Interviewer: How does the starting design sit on its target, a CdiI immunity protein domain-containing protein?

The target sequence: MSLTNQQVTAHEFLKELYDDDYFPDHVLDKGKAILLRLCERIEAERPADLAALYALTEAATEEFNDLEAEFEAAGSEIETVARETISEDFWFVASAYGFADADPEELVAAREW

The starting minibinder, 66 residues: NPRKERKELFYLLYLWIMEVAGNVEAVKERIEEAKRIVGYDNLSPIDKAAFDRMAKLALKRSREAQ

Computed backbone of the complex, before any changes:
Amino acid sequence: MSLTNQQVTAHEFLKELYDDDYFPDHVLDKGKAILLRLCERIEAERPADLAALYALTEAATEEFNDLEAEFEAAGSEIETVARETISEDFWFVASAYGFADADPEELVAAREW
Amino acid sequence: NPRKERKELFYLLYLWIMEVAGNVEAVKERIEEAKRIVGYDNLSPIDKAAFDRMAKLALKRSREAQ
């Protein structure tokens, strides 16, 4: 599936985490894939309102909940830096697709991290 | 779970520190108070590193907001 949004294709997802050796690249690759799949779903489904958007971001957030065990198995964790970086990228996605009025807290409301 | 409790405490401290994000000197003062709250000198090396990562982020975001 190829994305059409050029802000998204130019964006360096999870950049601050990739720049820090504390976060293992192979787990970050999975996190990036979650965010890219969220973008693909937004393009395919074209959510008409915030409630429809939040349903998609809820599912992606739950995938990050599942990923937390993999961070821990690699000697890492989703802690303050990762929490903030992931949340900022959820906000970036919402903004890039025209949902500038999205509530940043609602985008990741389902997080267990 | 002590790990989860530490993560939550450090995040709450981060949010409290960032209430003054437009003022780097105030952020530095809150970082020093957070160190006293958690007993920074007595933290394990892992927890010290986690605190330091949080503090570095707070300073970075504060300078961006200034």
């Amino acid at each position: 599936m190829s994305l059409t949004n050029q802000q998204v294709t130019a964006h360096e997802f999870l950049k601050e985490l990739y720049d820090d050796d504390y976060f293992p690249d192979h787990v970050l690759d999975k996190g990036k894939a979650i965010l890219l799949r969220l973008c693909e779903r937004i393009e395919a489904e074209r959510p008409a309102d915030l409630a429809a958007l939040y349903a998609l971001t809820e599912a992606a957030t739950e995938e990050f909940n599942d990923l937390e065990a993999e961070f821990e198995a690699a000697g890492s964790e989703i802690e303050t830096v990762a929490r903030e970086t992931i949340s900022e990228d959820f906000w970036f996605v919402a903004s890039a697709y025209g949902f500038a009025d999205a509530d940043p807290e609602e985008l990741v409301a389902a997080r267990e991290w | 779970n002590p790990r989860k409790e530490r993560k939550e405490l450090f995040y709450l401290l981060y949010l409290w520190i960032m209430e003054v994000a437009g003022n780097v000197e105030a952020v530095k003062e809150r970082i020093e108070e957070a160190k006293r709250i958690v007993g920074y000198d007595n933290l394990s090396p892992i927890d010290k590193a986690a605190f330091d990562r949080m503090a570095k982020l707070a300073l970075k975001r504060s300078r961006e907001a200034q």

Designer: It lays two helices on a largely acidic surface. From helix 1, R3, R6 and K7 pair with target glutamates, E8 pairs with target R83, and Y11 and Y14 rest on target T80 and E84. From helix 3, M54 and L57 cover target T80 and V81, while R53, K60 and R61 add salt bridges. All structures and outcomes here are computed predictions, with no lab measurement behind them. Each candidate is compared with the reference, the best design so far.

Interviewer: Should I expect P2->E with M54->A to change binding?

Designer: Yes, for the better, by prediction, so this becomes the reference. Binder position 2 makes no lasting contact either way, and A54 still rests on target T80. Binder E8 gains a salt bridge to target R111, while R6 loses its bridge to target E77. A smaller side chain may let helix 3 settle closer, but neither substitution is tested alone.

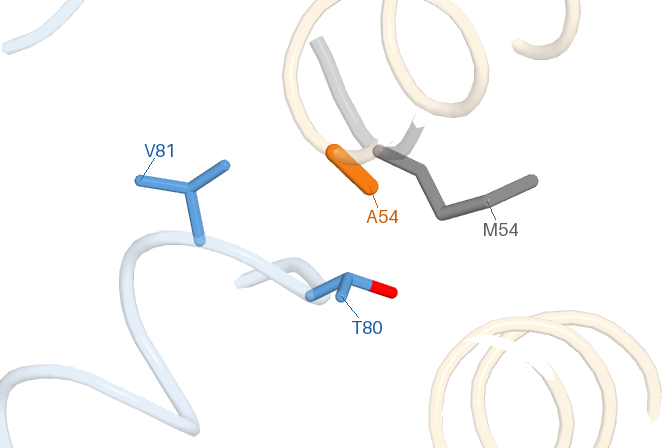
M54->A beside target T80 and V81, with the old side chain gray, the new one orange and target residues blue. The close-ups each come from a single predicted structure, whose polar contacts are dashed; some don't hold up in repeat predictions, and the text doesn't count them.

Interviewer: Is E8->A, A54->N, K60->R and R61->Y predicted to improve on the reference?

Designer: No, it is a large step backward. A8 gives up the salt bridges to target R83 and R111. Y61 trades bridges to target E84 and E88 for a hydrogen bond to E88. N54 hydrogen-bonds to target T80, and R60 keeps the bridge to target E16. The lost charge pairs plausibly outweigh the new hydrogen bonds.

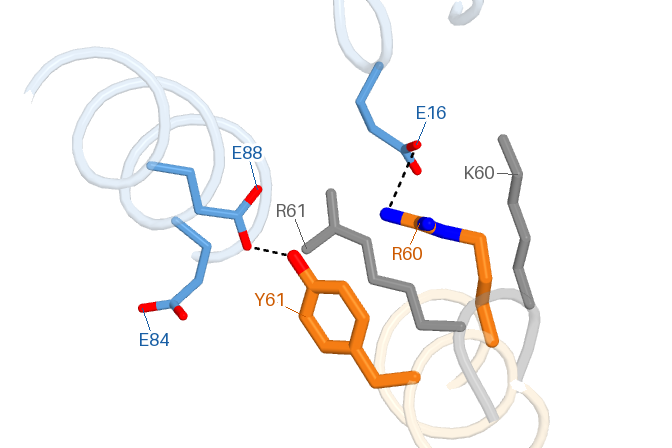
R61->Y and K60->R with target E16, E84 and E88.

Interviewer: Does combining F10->Y, A50->H, L57->N and K60->R strengthen predicted binding?

Designer: No, it gets much weaker, and the contacts don't readily say why. H50 gains hydrogen bonds to target T80, Y10 still only grazes that residue, and R60 still pairs with target E16. N57 hydrogen-bonds to E16 too, but puts a polar amide against target V81, which may suit it less than leucine does.

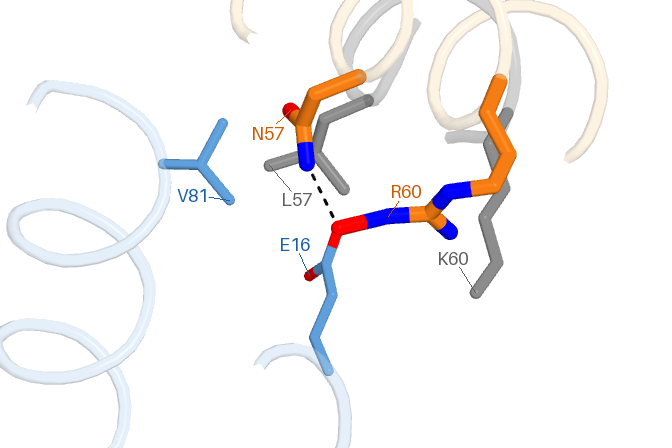
L57->N and K60->R with target E16 and V81.

Interviewer: Is complex formation favoured or disfavoured by I46->T, R53->F, A54->E and K60->R?

Designer: Strongly disfavoured in the prediction, with no reliable placement for the binder. In the reference, I46 hardly reaches target E77, R53 lies on target Y22 and pairs with E79, and A54 sits on target T80. Removing a positive charge and adding a negative one near target E79 probably hurts.

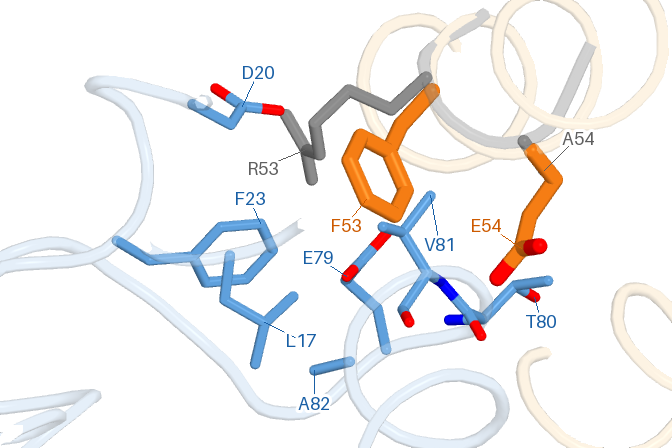
R53->F and A54->E near target F23, E79, T80 and V81, with the variant laid onto the reference pose.

Interviewer: Would you expect V20->A, E29->K, L57->F and R63->L to leave binding intact or change it?

Designer: Leave it about intact, as modelled, so the reference stays. Binder positions 20, 29 and 63 have no stable hold on the target before or after. F57 keeps leucine's packing on target E16 and V81 and also reaches E84, suggesting there is room for a hydrophobic ring.

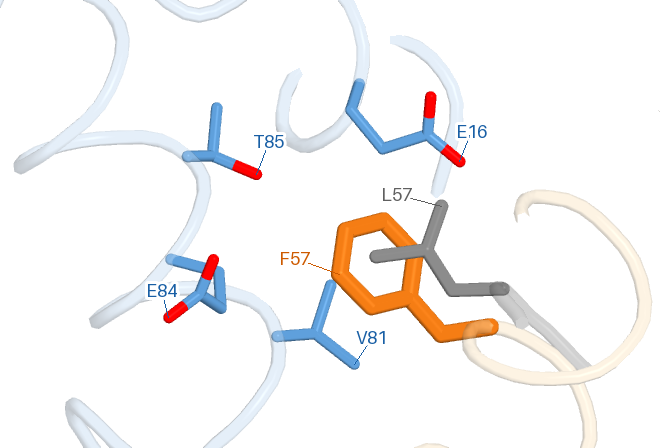
L57->F among target E16, V81, E84 and T85.

Interviewer: Is A50->S with R61->K a predicted improvement?

Designer: Yes, and both are carried forward. A50 only brushes target E79, whereas S50 hydrogen-bonds to it. K61 keeps arginine's salt bridges to target E84 and E88. A small hydroxyl meeting a carboxylate is a plausible source of the gain, though the two substitutions can't be separated.

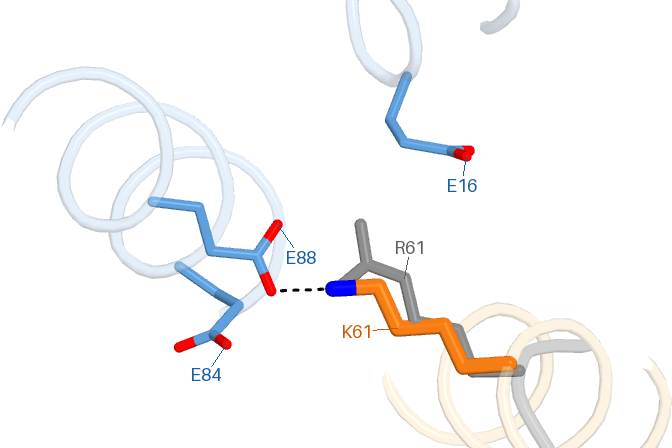
R61->K with target E16, E84 and E88.

Interviewer: Do E8->A, F10->V, Y11->I and K61->E strengthen binding in the model?

Designer: No, predicted binding is far weaker, and no trustworthy complex emerges. F10 contributes little contact, but the others are well connected in the reference. E8 pairs with target R83 and R111, and Y11 spans target T80, R83 and E84. E61 also puts an acid where lysine pairs with target E84 and E88, which should repel it.

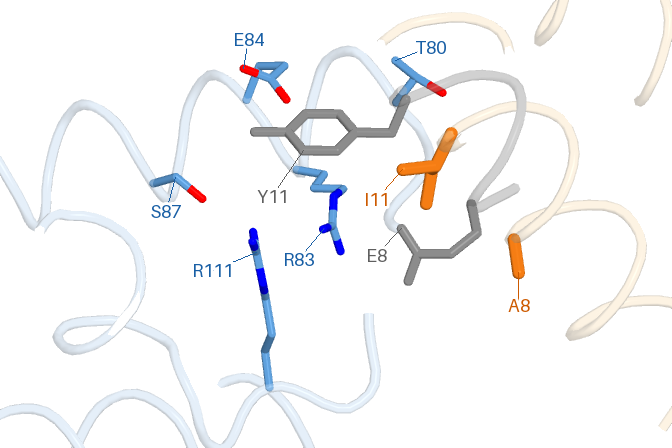
Y11->I and E8->A near target T80, R83, E84 and R111.

Interviewer: Do Y11->L, S50->D, L57->W and K61->H favour or disfavour the complex?

Designer: They are predicted to disfavour it heavily. L11 retains only packing on target E84, losing tyrosine's hydrogen bond and broader reach. D50 hydrogen-bonds to target T80 but brings negative charge close to target E77 and E79. H61 loses lysine's bridges. W57 adds a hydrogen bond to target D20, apparently too little to compensate.

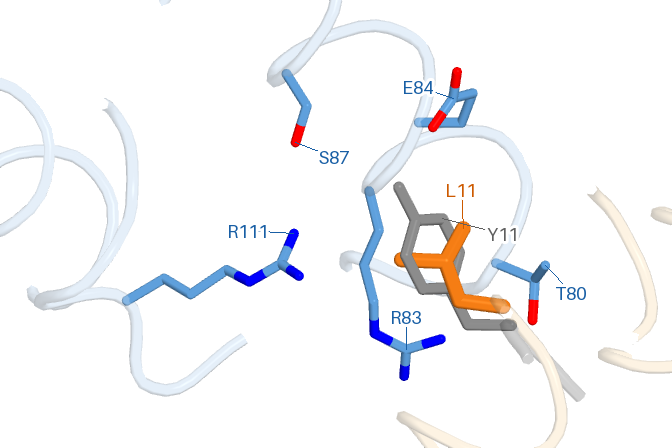
Y11->L beside target T80, R83 and E84.

Interviewer: Should I expect any change in binding from Y14->W and A54->V?

Designer: Yes, a large predicted change for the worse. W14 packs against and hydrogen-bonds to target E84 but loses tyrosine's contact with target T80. V54 still touches T80, and binder F10 now does too. Both new side chains are bulkier, so they may disturb a close fit around that threonine.

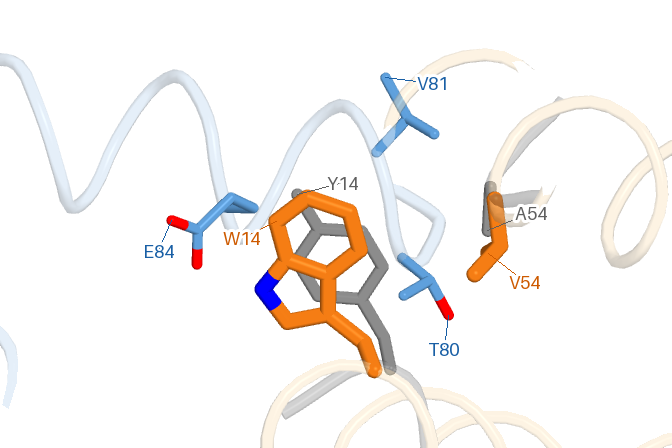
Y14->W and A54->V around target T80, V81 and E84.

Interviewer: Is the candidate with R3->K, E8->S, F10->L and L57->R predicted to beat the reference?

Designer: No, it is a step backward. K3 pairs with target E72 instead of E77, S8 loses both target arginines, and L10 stays at the fringe of target T80. R57 gains bridges to target E16 and E88, but binder K60 loses its bridge to E16, and binder K7 its bridge to E77. The added charge seems partly to displace an existing pairing.

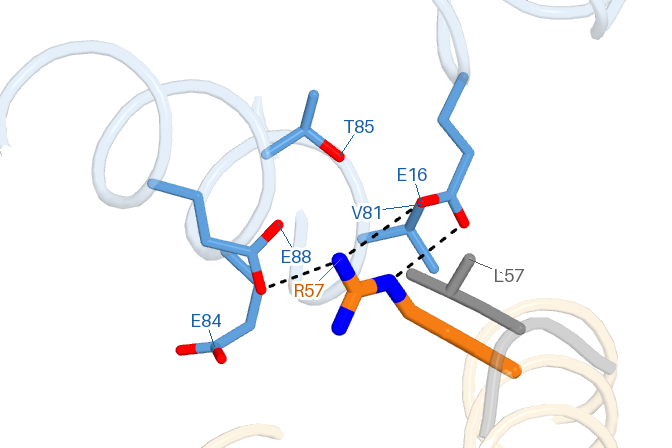
L57->R among target E16, V81, E84 and E88.

Interviewer: Do F10->L, E19->K, V20->A and I46->E strengthen predicted binding?

Designer: Yes, and all four enter the reference. The contacts don't explain it. L10 skims target T80 as phenylalanine does, and binder positions 19, 20 and 46 make no persistent contact before or after. Binder E8 even loses its bridge to target R111, keeping the one to R83. The effect may be indirect, perhaps through the binder's own fold.

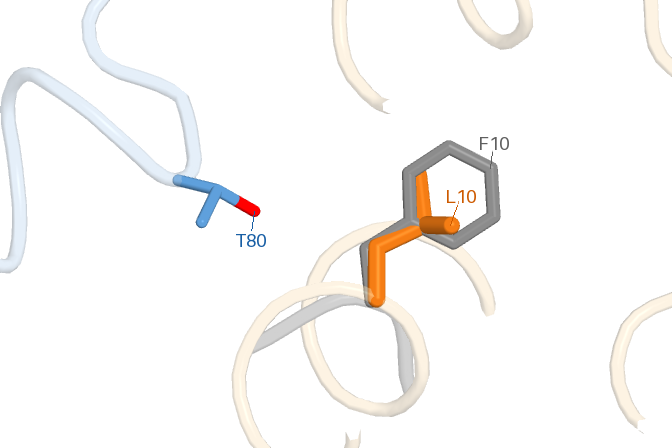
F10->L next to target T80.

Interviewer: Is complex formation favoured or disfavoured by E8->W with K60->N?

Designer: Disfavoured, according to the prediction. W8 lies against target R83 but cannot form glutamate's salt bridge. K60, although close to the like charge of target K15, pairs with target E16 and D19, and N60 keeps neither partner. Both helices lose charge pairing, which probably accounts for the decline.

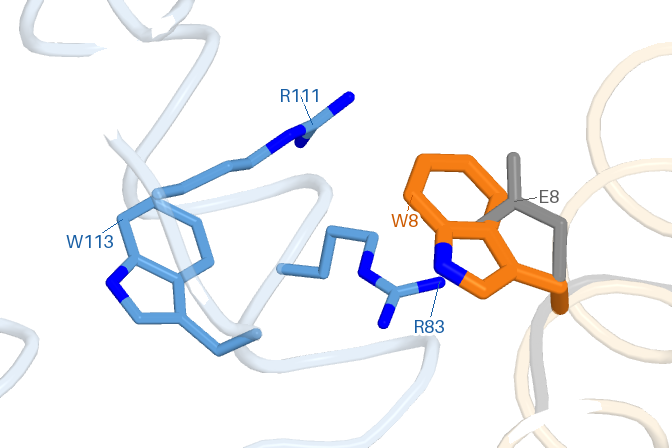
E8->W near target R83, R111 and W113.

Interviewer: Should I expect binding to stay intact with K7->E and R53->W?

Designer: No, the prediction is much worse, with no dependable binding arrangement. In the reference, K7 bridges target E68 and E77 and hydrogen-bonds to the backbone of target I78. Glutamate there would face two acids and a carbonyl. Tryptophan also cannot replace R53's charge pairing with target E79. Either loss could be responsible.

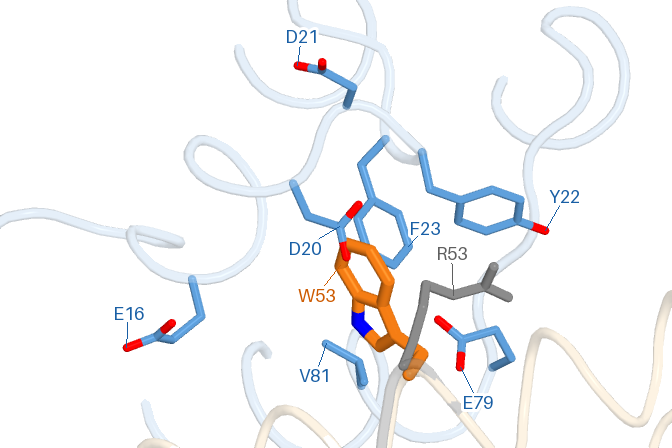
R53->W near target Y22, F23 and E79, with the variant laid onto the reference pose.

Interviewer: Is R53->Q with L57->E predicted to be an improvement?

Designer: No, it falls far behind, and the binder's position is uncertain. Glutamine lacks the charge that pairs R53 with target E79. Glutamate would put an acid where L57 packs on target E16 and V81, a likely mismatch with both an acidic neighbour and a nonpolar one.

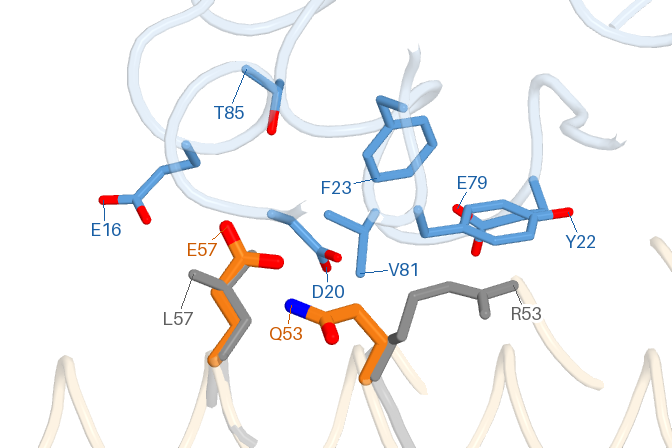
R53->Q and L57->E near target E16, Y22, E79 and V81, with the variant laid onto the reference pose.

Interviewer: Does the set K7->E, S50->N, R53->F and A54->W strengthen binding?

Designer: No, predicted binding is far weaker, and no convincing complex forms. The set removes the positive charges facing target E68, E77 and E79, replaces the serine that hydrogen-bonds to E79, and puts a large ring where alanine meets target T80. Repulsion and crowding are both plausible.

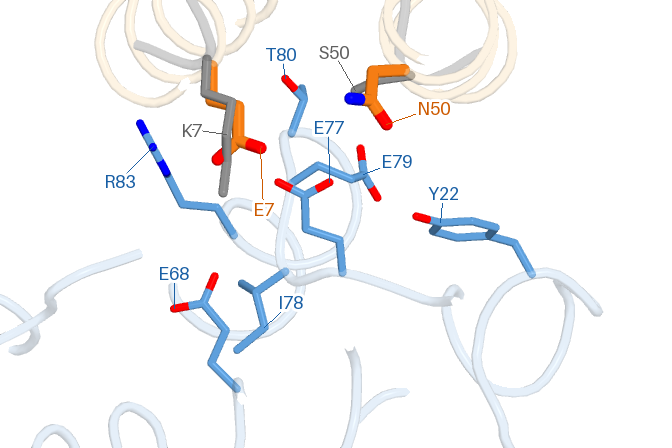
K7->E and S50->N near target E68, E77, I78 and E79, with the variant laid onto the reference pose.

Interviewer: Do K7->Y and Y11->H favour or disfavour complex formation?

Designer: They strongly disfavour it in the model. Y7 hydrogen-bonds to target E77 and packs on target R83 and W113, but lysine's salt bridges and backbone hydrogen bond are gone. H11 hydrogen-bonds to target E84 and E105 without tyrosine's packing, and binder Y14 loses target T80. The new contacts seem a poor exchange.

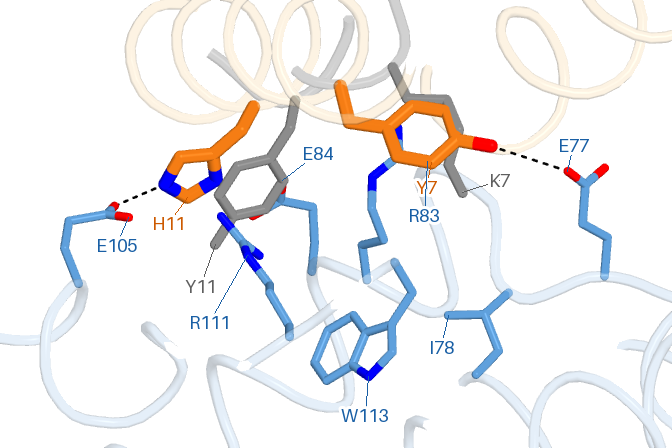
K7->Y and Y11->H near target E77, R83, E84, E105 and W113, with the reference binder laid onto the new pose.

Interviewer: Which design comes out best overall?

Designer: The one carrying P2->E, F10->L, E19->K, V20->A, I46->E, A50->S, M54->A and R61->K. Its predicted binding is far better than the starting design's, and its interface is confidently modelled.

Its sequence: NERKERKELLYLLYLWIMKAAGNVEAVKERIEEAKRIVGYDNLSPEDKASFDRAAKLALKKSREAQ

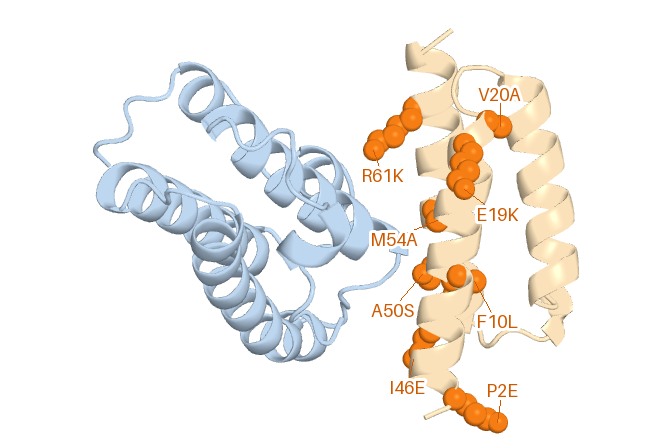
The whole final complex, with the target pale blue, the binder pale orange and side chains that differ from the start as orange spheres.

Interviewer: What does this target want from a binder?

Designer: The predictions favour positive side chains facing its acids: binder R3 at target E77, K7 at E68 and E77, R53 at E79, K60 at E16 and D19, and K61 at E88. Binder E8 supplies the opposite charge for target R83.

Among these charges, they favour tyrosines at binder positions 11 and 14 over target T80 and E84, a small serine at 50 for target E79, alanine at 54 against T80, and leucine or perhaps phenylalanine at 57 over target V81.

They argue against acids at binder positions 7, 50, 54, 57 and 61, extra bulk at 14 or 54, and trading salt bridges for neutral contacts. Every candidate changes several residues at once, so these single-position preferences remain inferences.